# Substitutions in a minibinder against a DUF4157 domain-containing protein from Pseudomonadota

Target sequence: MVDSAIIAHLFSVAAALSGYPAIAEPDRPLLRLLTPAALVEEVCPDAPSDCEKLVALYDRERHQVLISSDLDLQDAADNSFLVHEFVHVLEARQKGAAYQEDCVATLRSEREAYRVQNLYLGREGRQERHGGMLAHRVCSADQPGGSGTMKLEMAPAGPRDEQALEAFMQDLNRRDASPARRR

Starting binder sequence: DDPSVVRWEVKNNSGELFDASYDSRSNRIRVRKKGISLVVPVPARPSARSVERAIKRLFRILLRLELLQ

Modelled complex:
Amino acid sequence: MVDSAIIAHLFSVAAALSGYPAIAEPDRPLLRLLTPAALVEEVCPDAPSDCEKLVALYDRERHQVLISSDLDLQDAADNSFLVHEFVHVLEARQKGAAYQEDCVATLRSEREAYRVQNLYLGREGRQERHGGMLAHRVCSADQPGGSGTMKLEMAPAGPRDEQALEAFMQDLNRRDASPARRR
Amino acid sequence: DDPSVVRWEVKNNSGELFDASYDSRSNRIRVRKKGISLVVPVPARPSARSVERAIKRLFRILLRLELLQ
């Protein structure tokens, strides 16, 4: 169980430094405290080394922040990772469906969260900074650059799935095309 | 193989491959890339839009993990 006073403080900091409106307690995400092993299993079950450095993550779909139990909430460097995720919580509330809707929006979102995290660290007298590699990341010409631009090509995973995929796609198309047909 | 599960590959216009599956018993779609998977509940009337949304959410998670490297 995490200290609610610290959580409220870090949300207030995230709002003040980001400029997003503050969020009332009933609208805050569920905070899930997980051992590092449980966090890795939830996020990277098939490639645990890819989550080795992950200590916190906002899951927008479930409105949850996953938090490593290894974080010391009396340490400003560790708290900065919560500040980062809390910026995403505030952004998602403000932007709704537009939150991280394409590559450009996602990179902008991460740059903003790192900016606030680093501002917090500086104000706490810490020298650590995060997200430096993001400055060189760009969206390619083949990435979504606006609403509805990502194109998806679908192919069956193997011969047994070919017929099943066709049936599934036909079902999806039927539901989209004529939900109220009576004949 | 489980007859309740449909599997397919999804390729975006940058050439990246994702694995997708649908389990009719739970009515859930799973999207996986590089060992990370996202499972989304499909509403009673699933759509191409719900599949696209699931893939976009997986992209958000994958981008975050790449930035930790």
């Amino acid at each position: 169980m995490v200290d609610s006073a610290i959580i409220a403080h870090l949300f207030s900091v995230a709002a003040a430094l980001s400029g997003y409106p503050a969020i009332a307690e009933p609208d805050r995400p569920l905070l899930r405290l997980l051992t590092p092993a449980a966090l890795v299993e939830e996020v990277c079950p098939d490639a645990p080394s890819d989550c080795e450095k992950l200590v916190a993550l906002y899951d927008r779909e479930r409105h949850q922040v996953l938090i490593s139990s290894d974080l010391d909430l009396q340490d400003a460097a560790d708290n900065s990772f919560l500040v980062h995720e809390f910026v995403h919580v505030l952004e998602a509330r403000q932007k709704g469906a537009a939150y991280q809707e394409d590559c450009v929006a996602t990179l902008r979102s991460e740059r903003e969260a790192y900016r606030v995290q680093n501002l917090y660290l500086g104000r706490e007298g810490r020298q650590e900074r995060h997200g430096g590699m993001l400055a060189h990341r760009v969206c390619s010409a083949d990435q979504p650059g606006g609403s509805g631009t990502m194109k998806l090509e679908m192919a069956p995973a193997g011969p047994r799935d070919e017929q099943a995929l066709e049936a599934f796609m036909q079902d999806l198309n039927r539901r989209d095309a004529s939900p109220a047909r009576r004949r | 193989d489980d007859p309740s599960v449909v599997r397919w590959e999804v390729k975006n216009n940058s050439g990246e491959l994702f694995d997708a599956s649908y389990d009719s018993r739970s009515n859930r779609i799973r999207v996986r890339k590089k060992g990370i998977s996202l499972v989304v509940p499909v509403p009673a009337r699933p759509s191409a839009r719900s599949v696209e949304r699931a893939i976009k959410r997986l992209f958000r998670i994958l981008l975050r993990l790449e930035l930790l490297q």

All structures and binding changes were computed by structure prediction, and none was measured experimentally.

## The paired strand and the helix

Lys11Tyr+Tyr22Asn was predicted to make the starting binder, the first parent, bind less strongly. Binder Lys11, in the first strand, had formed a backbone hydrogen bond with target Glu153, while Tyr22, in the second, had rested against target Phe168. The variant could not be placed reliably, so the loss of aromatic packing remained only a possible cause.

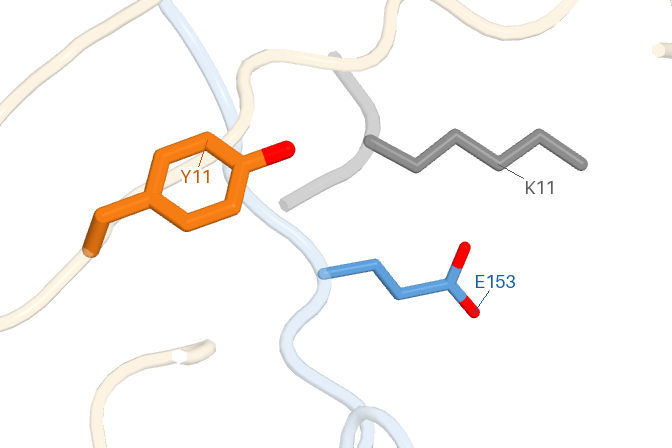
Lys11Tyr overlaid on the parent's pose near target Glu153, with the old side chain gray, the new one orange and the target blue. In every panel, a dashed line is a polar contact in that particular model; the text counts only contacts that most of the models share.

Glu9Trp+Val10Arg lowered predicted binding. In the parent's first strand, Glu9 paired with the backbone of target Ala155, and Val10 lay against target Leu152. No dependable pose emerged, but a charged arginine would plausibly be a poor partner for that leucine.

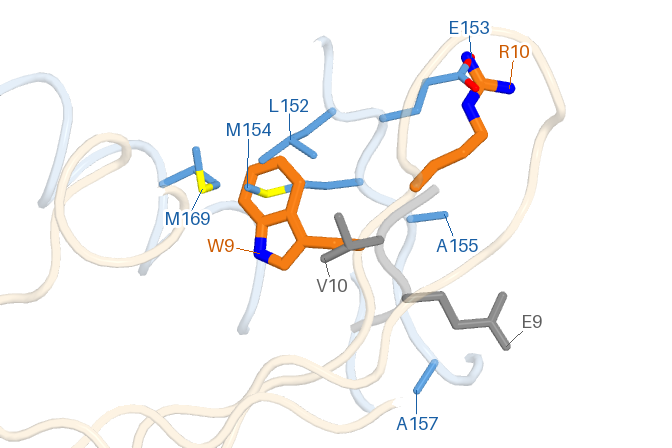
Glu9Trp+Val10Arg overlaid on the parent's pose beside target Leu152, Met154 and Ala155.

Following Ser47Asn+Leu63Ile, the binder was expected to bind more tightly, and this design became the parent. Binder loop residue 47 exchanged marginal contacts with target Leu172 and Asp176 for packing against target Arg175. In the binder helix, residue 63 kept target Thr106 but shifted from target Leu107 and Arg137 to Cys103. Either the longer loop side chain or the β-branched isoleucine may have improved the fit.

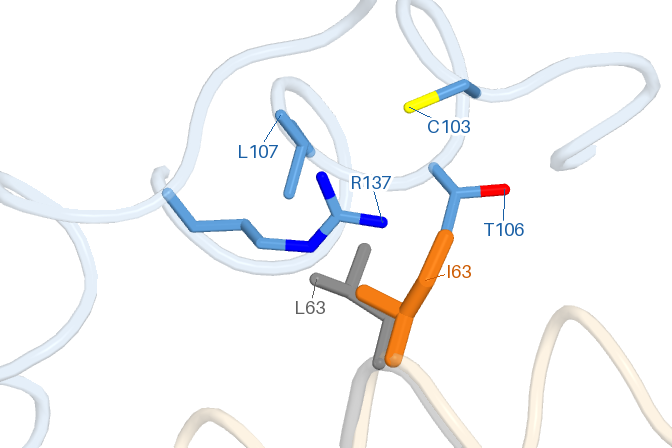
Leu63Ile among target Cys103, Thr106, Leu107 and Arg137.

Applied to the new parent, Lys11Met+Asn47Val was predicted to be highly detrimental to binding. Binder Lys11 had paired with target Glu153, and Asn47 had contacted target Arg175. Both polar side chains became hydrophobic, but without a credible model of the complex the loss could not be assigned to either.

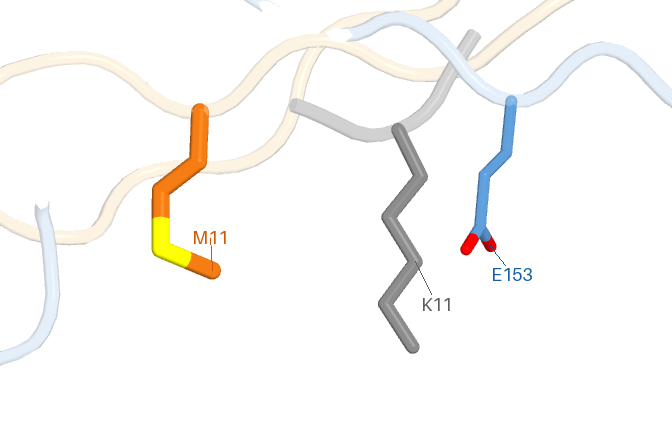
Lys11Met superimposed on the parent's pose next to target Glu153.

The computed binding outlook for Val6Phe+Glu9Ile was strongly negative. Binder Val6 had nestled against target Ala164, Leu165 and Phe168, while Glu9 paired with target Ala155. Phenylalanine may have been too bulky for that helical surface, although the variant's placement was too uncertain to show this.

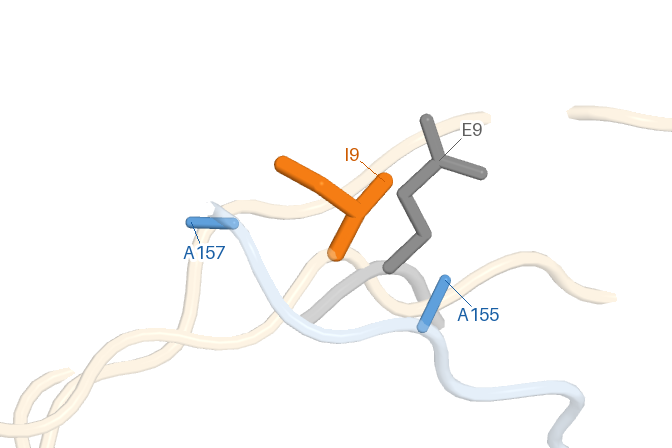
Glu9Ile near target Ala155 and Ala157.

With Lys11Tyr+Arg64Tyr, the binder was predicted to bind far less strongly. Arg64, in the binder helix, had formed a salt bridge with target Glu85, hydrogen-bonded to the backbone of target Ala56 and leaned on target Leu57. Tyrosine could not supply that charge. However, the pose was unresolved, and Lys11Tyr had already appeared in an unfavorable pair.

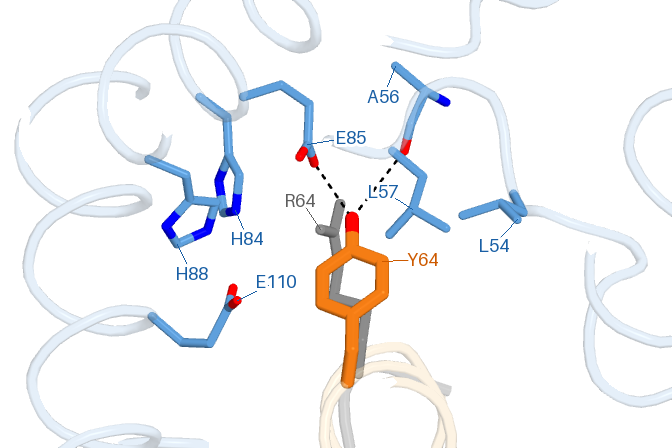
Arg64Tyr with target Ala56, Leu57, His84 and Glu85.

## The loop near target Asp46 and the helix face

Ser37Lys alone sharply lowered predicted binding. The serine, in a binder loop, had packed against target Asp46 and hydrogen-bonded to it. Although lysine offered a complementary charge, the variant had no well-defined position on the target.

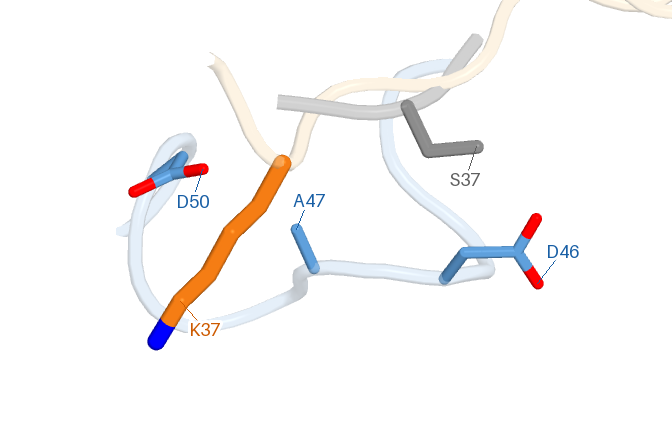
Ser37Lys overlaid on the parent's pose near target Asp46, Ala47 and Asp50.

Following Ser37Ile+Leu68Gln, the binder was expected to bind less tightly. Isoleucine lacked the hydroxyl of binder Ser37, which had engaged target Asp46, and glutamine put a polar group where binder Leu68 had met target Lys53 and Leu54. Either change could have mattered, and no trustworthy pose was available to separate them.

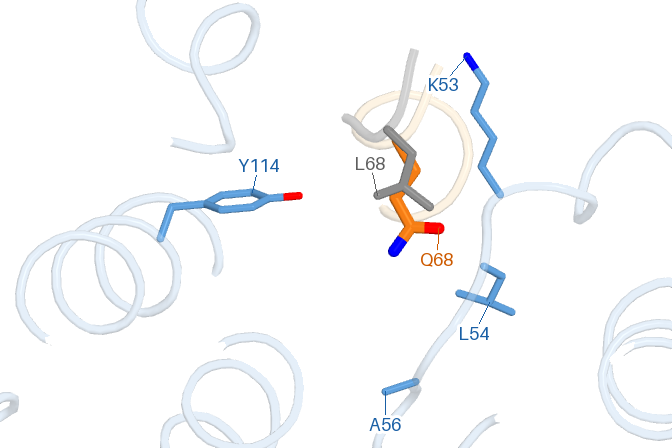
Leu68Gln beside target Lys53, Leu54, Ala56 and Tyr114.

Applied to the same parent, Ser37Lys+Phe59Asn was predicted to benefit binding, and both substitutions were carried forward. Binder Lys37 only grazed target Asp46 and Ala47, and Asn59 gave up the helix contacts that phenylalanine had made with target Cys103 and Met150. Elsewhere, binder Trp8 reached target Pro156, and Ile29 reached target Phe168. Since Ser37Lys alone had been strongly unfavorable, Phe59Asn made the difference in this background. The local contacts did not explain why, but removing the ring may have let the binder settle differently.

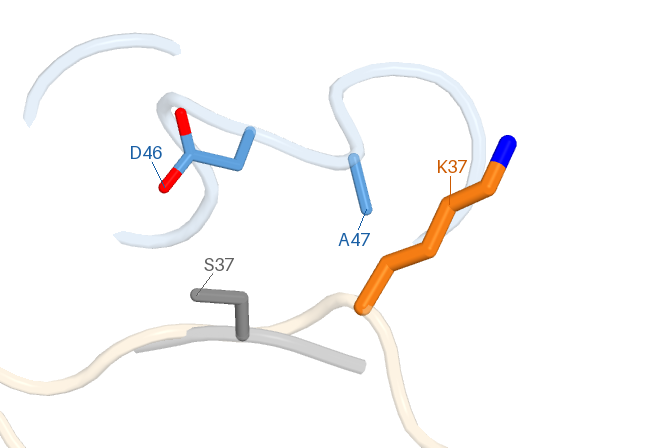
Ser37Lys near target Asp46 and Ala47, with the earlier binder overlaid on the new pose.

The computed binding outlook for Ile63Ala+Leu68Met was negative. Binder Ala63 contacted target Glu110 in place of Cys103 and Thr106. Binder Met68 lost target Leu54 and only brushed target Lys53. Both substitutions loosened existing packing along the helix, a likely reason for the decline.

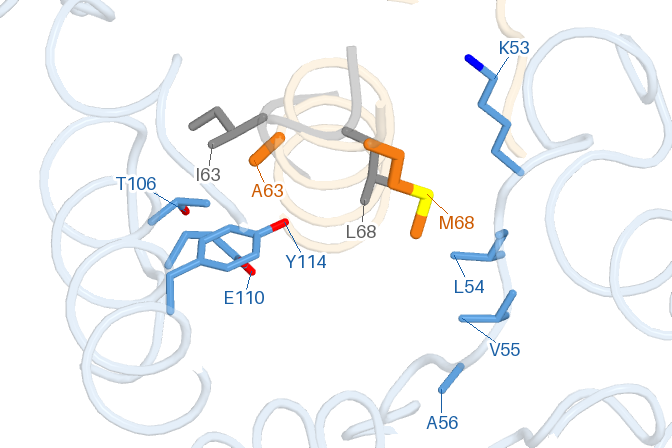
Ile63Ala+Leu68Met with target Lys53, Leu54, Thr106 and Glu110.

## The surfaces around target Phe168 and Met150

With Tyr22Phe, the binder was predicted to bind about as strongly as the parent, which was retained. Both rings lay against target Phe168, suggesting that the tyrosine hydroxyl contributed little.

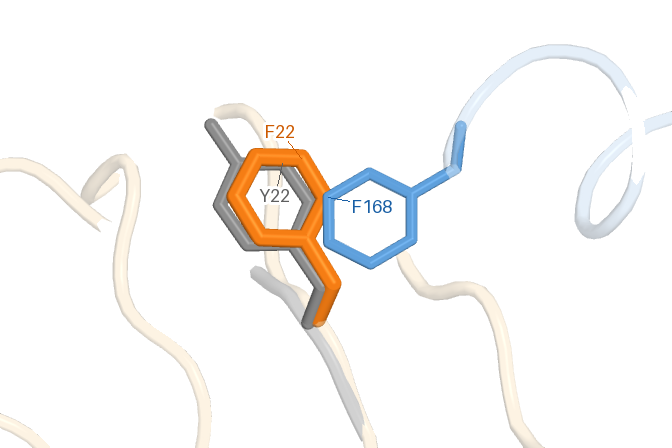
Tyr22Phe beside target Phe168.

Glu52Tyr+Arg60Lys greatly lowered predicted binding. Binder helix residue 52 stayed against target Met150. Binder Arg60 had formed a salt bridge with target Glu61 and hydrogen bonds to the backbone of target Tyr99 and Gln100. Lysine still bonded to Tyr99 and packed against target Leu57 and Gln100, but lost the other polar contacts. The salt bridge from binder Glu66 to target Arg137 also disappeared. A single amine may have been a poor replacement for arginine's broad guanidinium group, although Tyr52 could also have contributed.

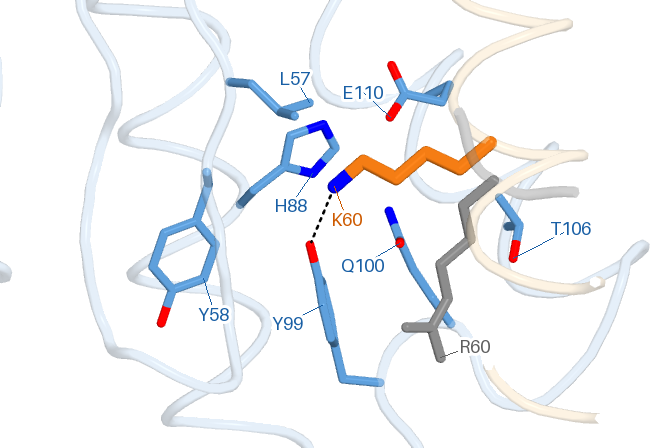
Arg60Lys among target Leu57, Tyr99 and Gln100.

Following Asn47Ser+Lys56Glu, the binder was expected to bind less tightly. Binder residue 47 remained at the fringe of target Leu172, and residue 56 still lay against target Met150. Binder Arg57 lost its contact with target Glu61, and binder Arg60 lost its bond to the backbone of target Tyr99. The charge reversal may have disturbed these helix neighbors, but it was not tested alone.

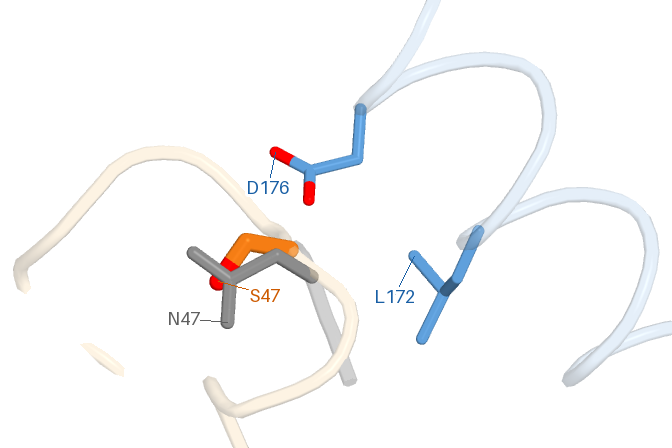
Asn47Ser near target Leu172 and Asp176.

Applied to the parent, Asn12Thr+Val39Ser was predicted to benefit binding, and the pair was adopted. In the binder's first strand, Thr12 packed against target Leu152, which asparagine had scarcely reached. In the binder loop, Ser39 hydrogen-bonded to target Asp46, where valine had offered only packing. Both changes made chemical sense: a strand-favoring, methyl-bearing residue met a leucine, and a hydroxyl met an aspartate.

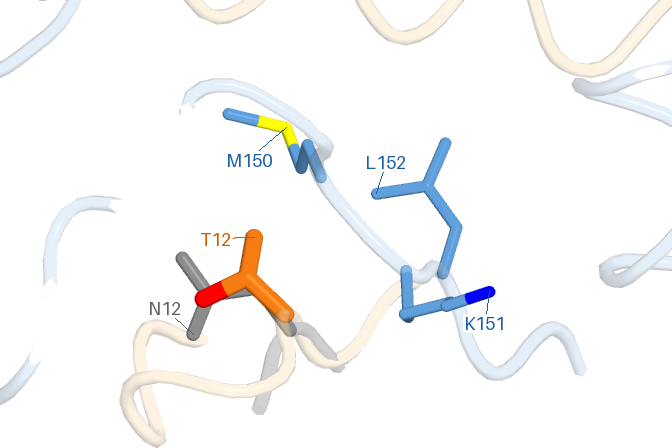
Asn12Thr alongside target Met150, Lys151 and Leu152.

## The interface rim and the helix

The computed binding outlook for Glu16Asn+Pro46Asp was neutral, and the parent was kept. Residue 16, in the binder's second strand, gained only a glancing contact with target Asp142. Binder loop residue 46 left target Phe168 and placed a negative charge near target Asp176. New contacts, including binder Ile29 with target Phe168, may have offset that cost.

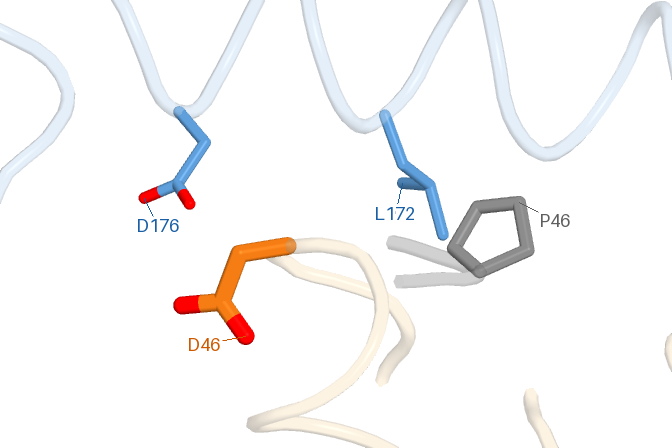
Pro46Asp near target Leu172 and Asp176, with the parent overlaid on the variant's pose.

With Asp2Leu+Lys56Arg, the binder was predicted to bind about as strongly as before, and neither substitution was kept. Binder residue 2, previously skimming target Arg160, packed against target Ala167. Binder Arg56 added hydrogen bonds to the backbone of target Glu101 and Met150. However, binder Arg7 lost its backbone pairing with target Ala157, so gains and losses may have cancelled.

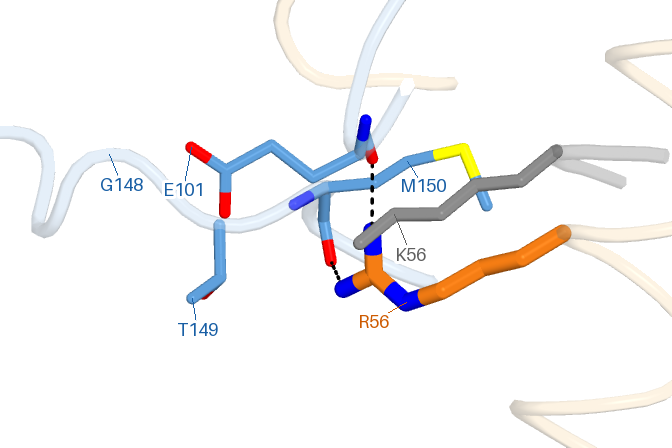
Lys56Arg with target Glu101, Gly148, Thr149 and Met150.

Glu9Val+Ile63Leu lowered predicted binding by a wide margin. Binder Val9 kept the backbone bond to target Ala155 and added packing against target Ala157, but binder Arg7 lost its pairing with that alanine. Binder Leu63 moved from target Cys103 back toward Leu107. The result was consistent with a preference for isoleucine at 63, though disturbed strand pairing was equally plausible.

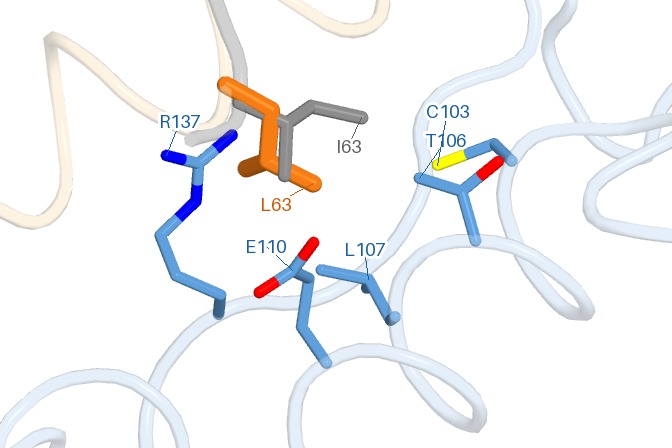
Ile63Leu among target Cys103, Thr106, Leu107 and Glu110.

Following Pro41Ala, the binder was expected to bind more tightly, and the substitution was retained. Neither residue, in the binder's fourth strand, made a lasting target contact. Binder Ser39 gained a backbone hydrogen bond to target Asp46 as binder Arg30 lost its salt bridge there, and binder Arg53 replaced binder Arg60 as the salt-bridge partner of target Glu61. The benefit appeared indirect, perhaps because removing proline freed the neighboring backbone.

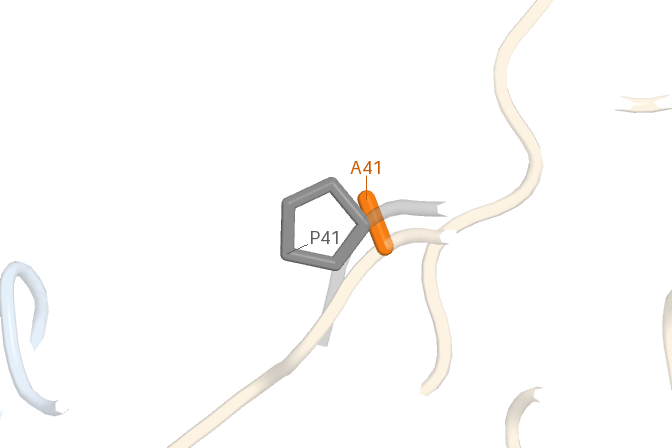
Pro41Ala, with no target residue close enough to be shown.

## What the predictions favored

The best design carried Asn12Thr+Ser37Lys+Val39Ser+Pro41Ala+Ser47Asn+Phe59Asn+Leu63Ile. Its predicted binding was far better than that of the starting binder, and its interface was modelled with confidence.

Final binder sequence: DDPSVVRWEVKTNSGELFDASYDSRSNRIRVRKKGIKLSVAVPARPNARSVERAIKRLNRILIRLELLQ

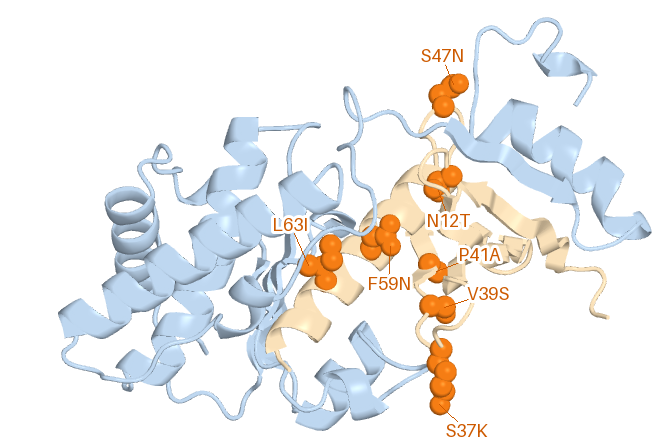
The final complex, with the target pale blue, the binder pale orange and the side chains that differ from the start as orange spheres.

The predictions favored a binder strand whose residues 7, 9, 11 and 13 paired with the backbone of target Ala157, Ala155, Glu153 and Lys151. Nonpolar surfaces supported this pairing: binder Val10 and Thr12 met target Leu152, and Trp8 covered target Met154, Pro156, Leu165 and Phe168. Either tyrosine or phenylalanine served at binder position 22.

On the binder helix, the favored pattern combined hydrophobic Ile63, Leu65, Leu67 and Leu68 with charged anchors: Arg60 to the backbone of target Tyr99 and Gln100, Arg64 to target Glu85, and Glu66 to target Arg137. Near target Asp46, the models favored a small hydrogen-bond donor at binder position 39 and alanine over proline at 41.

The predictions argued against Lys37 while Phe59 remained in the binder. They also disfavored every design that replaced binder Glu9, Lys11, Arg60, Ile63, Arg64 or Leu68, or that introduced phenylalanine at 6, arginine at 10, asparagine at 22 or glutamate at 56. Those substitutions were all made in pairs, so their individual costs remained uncertain.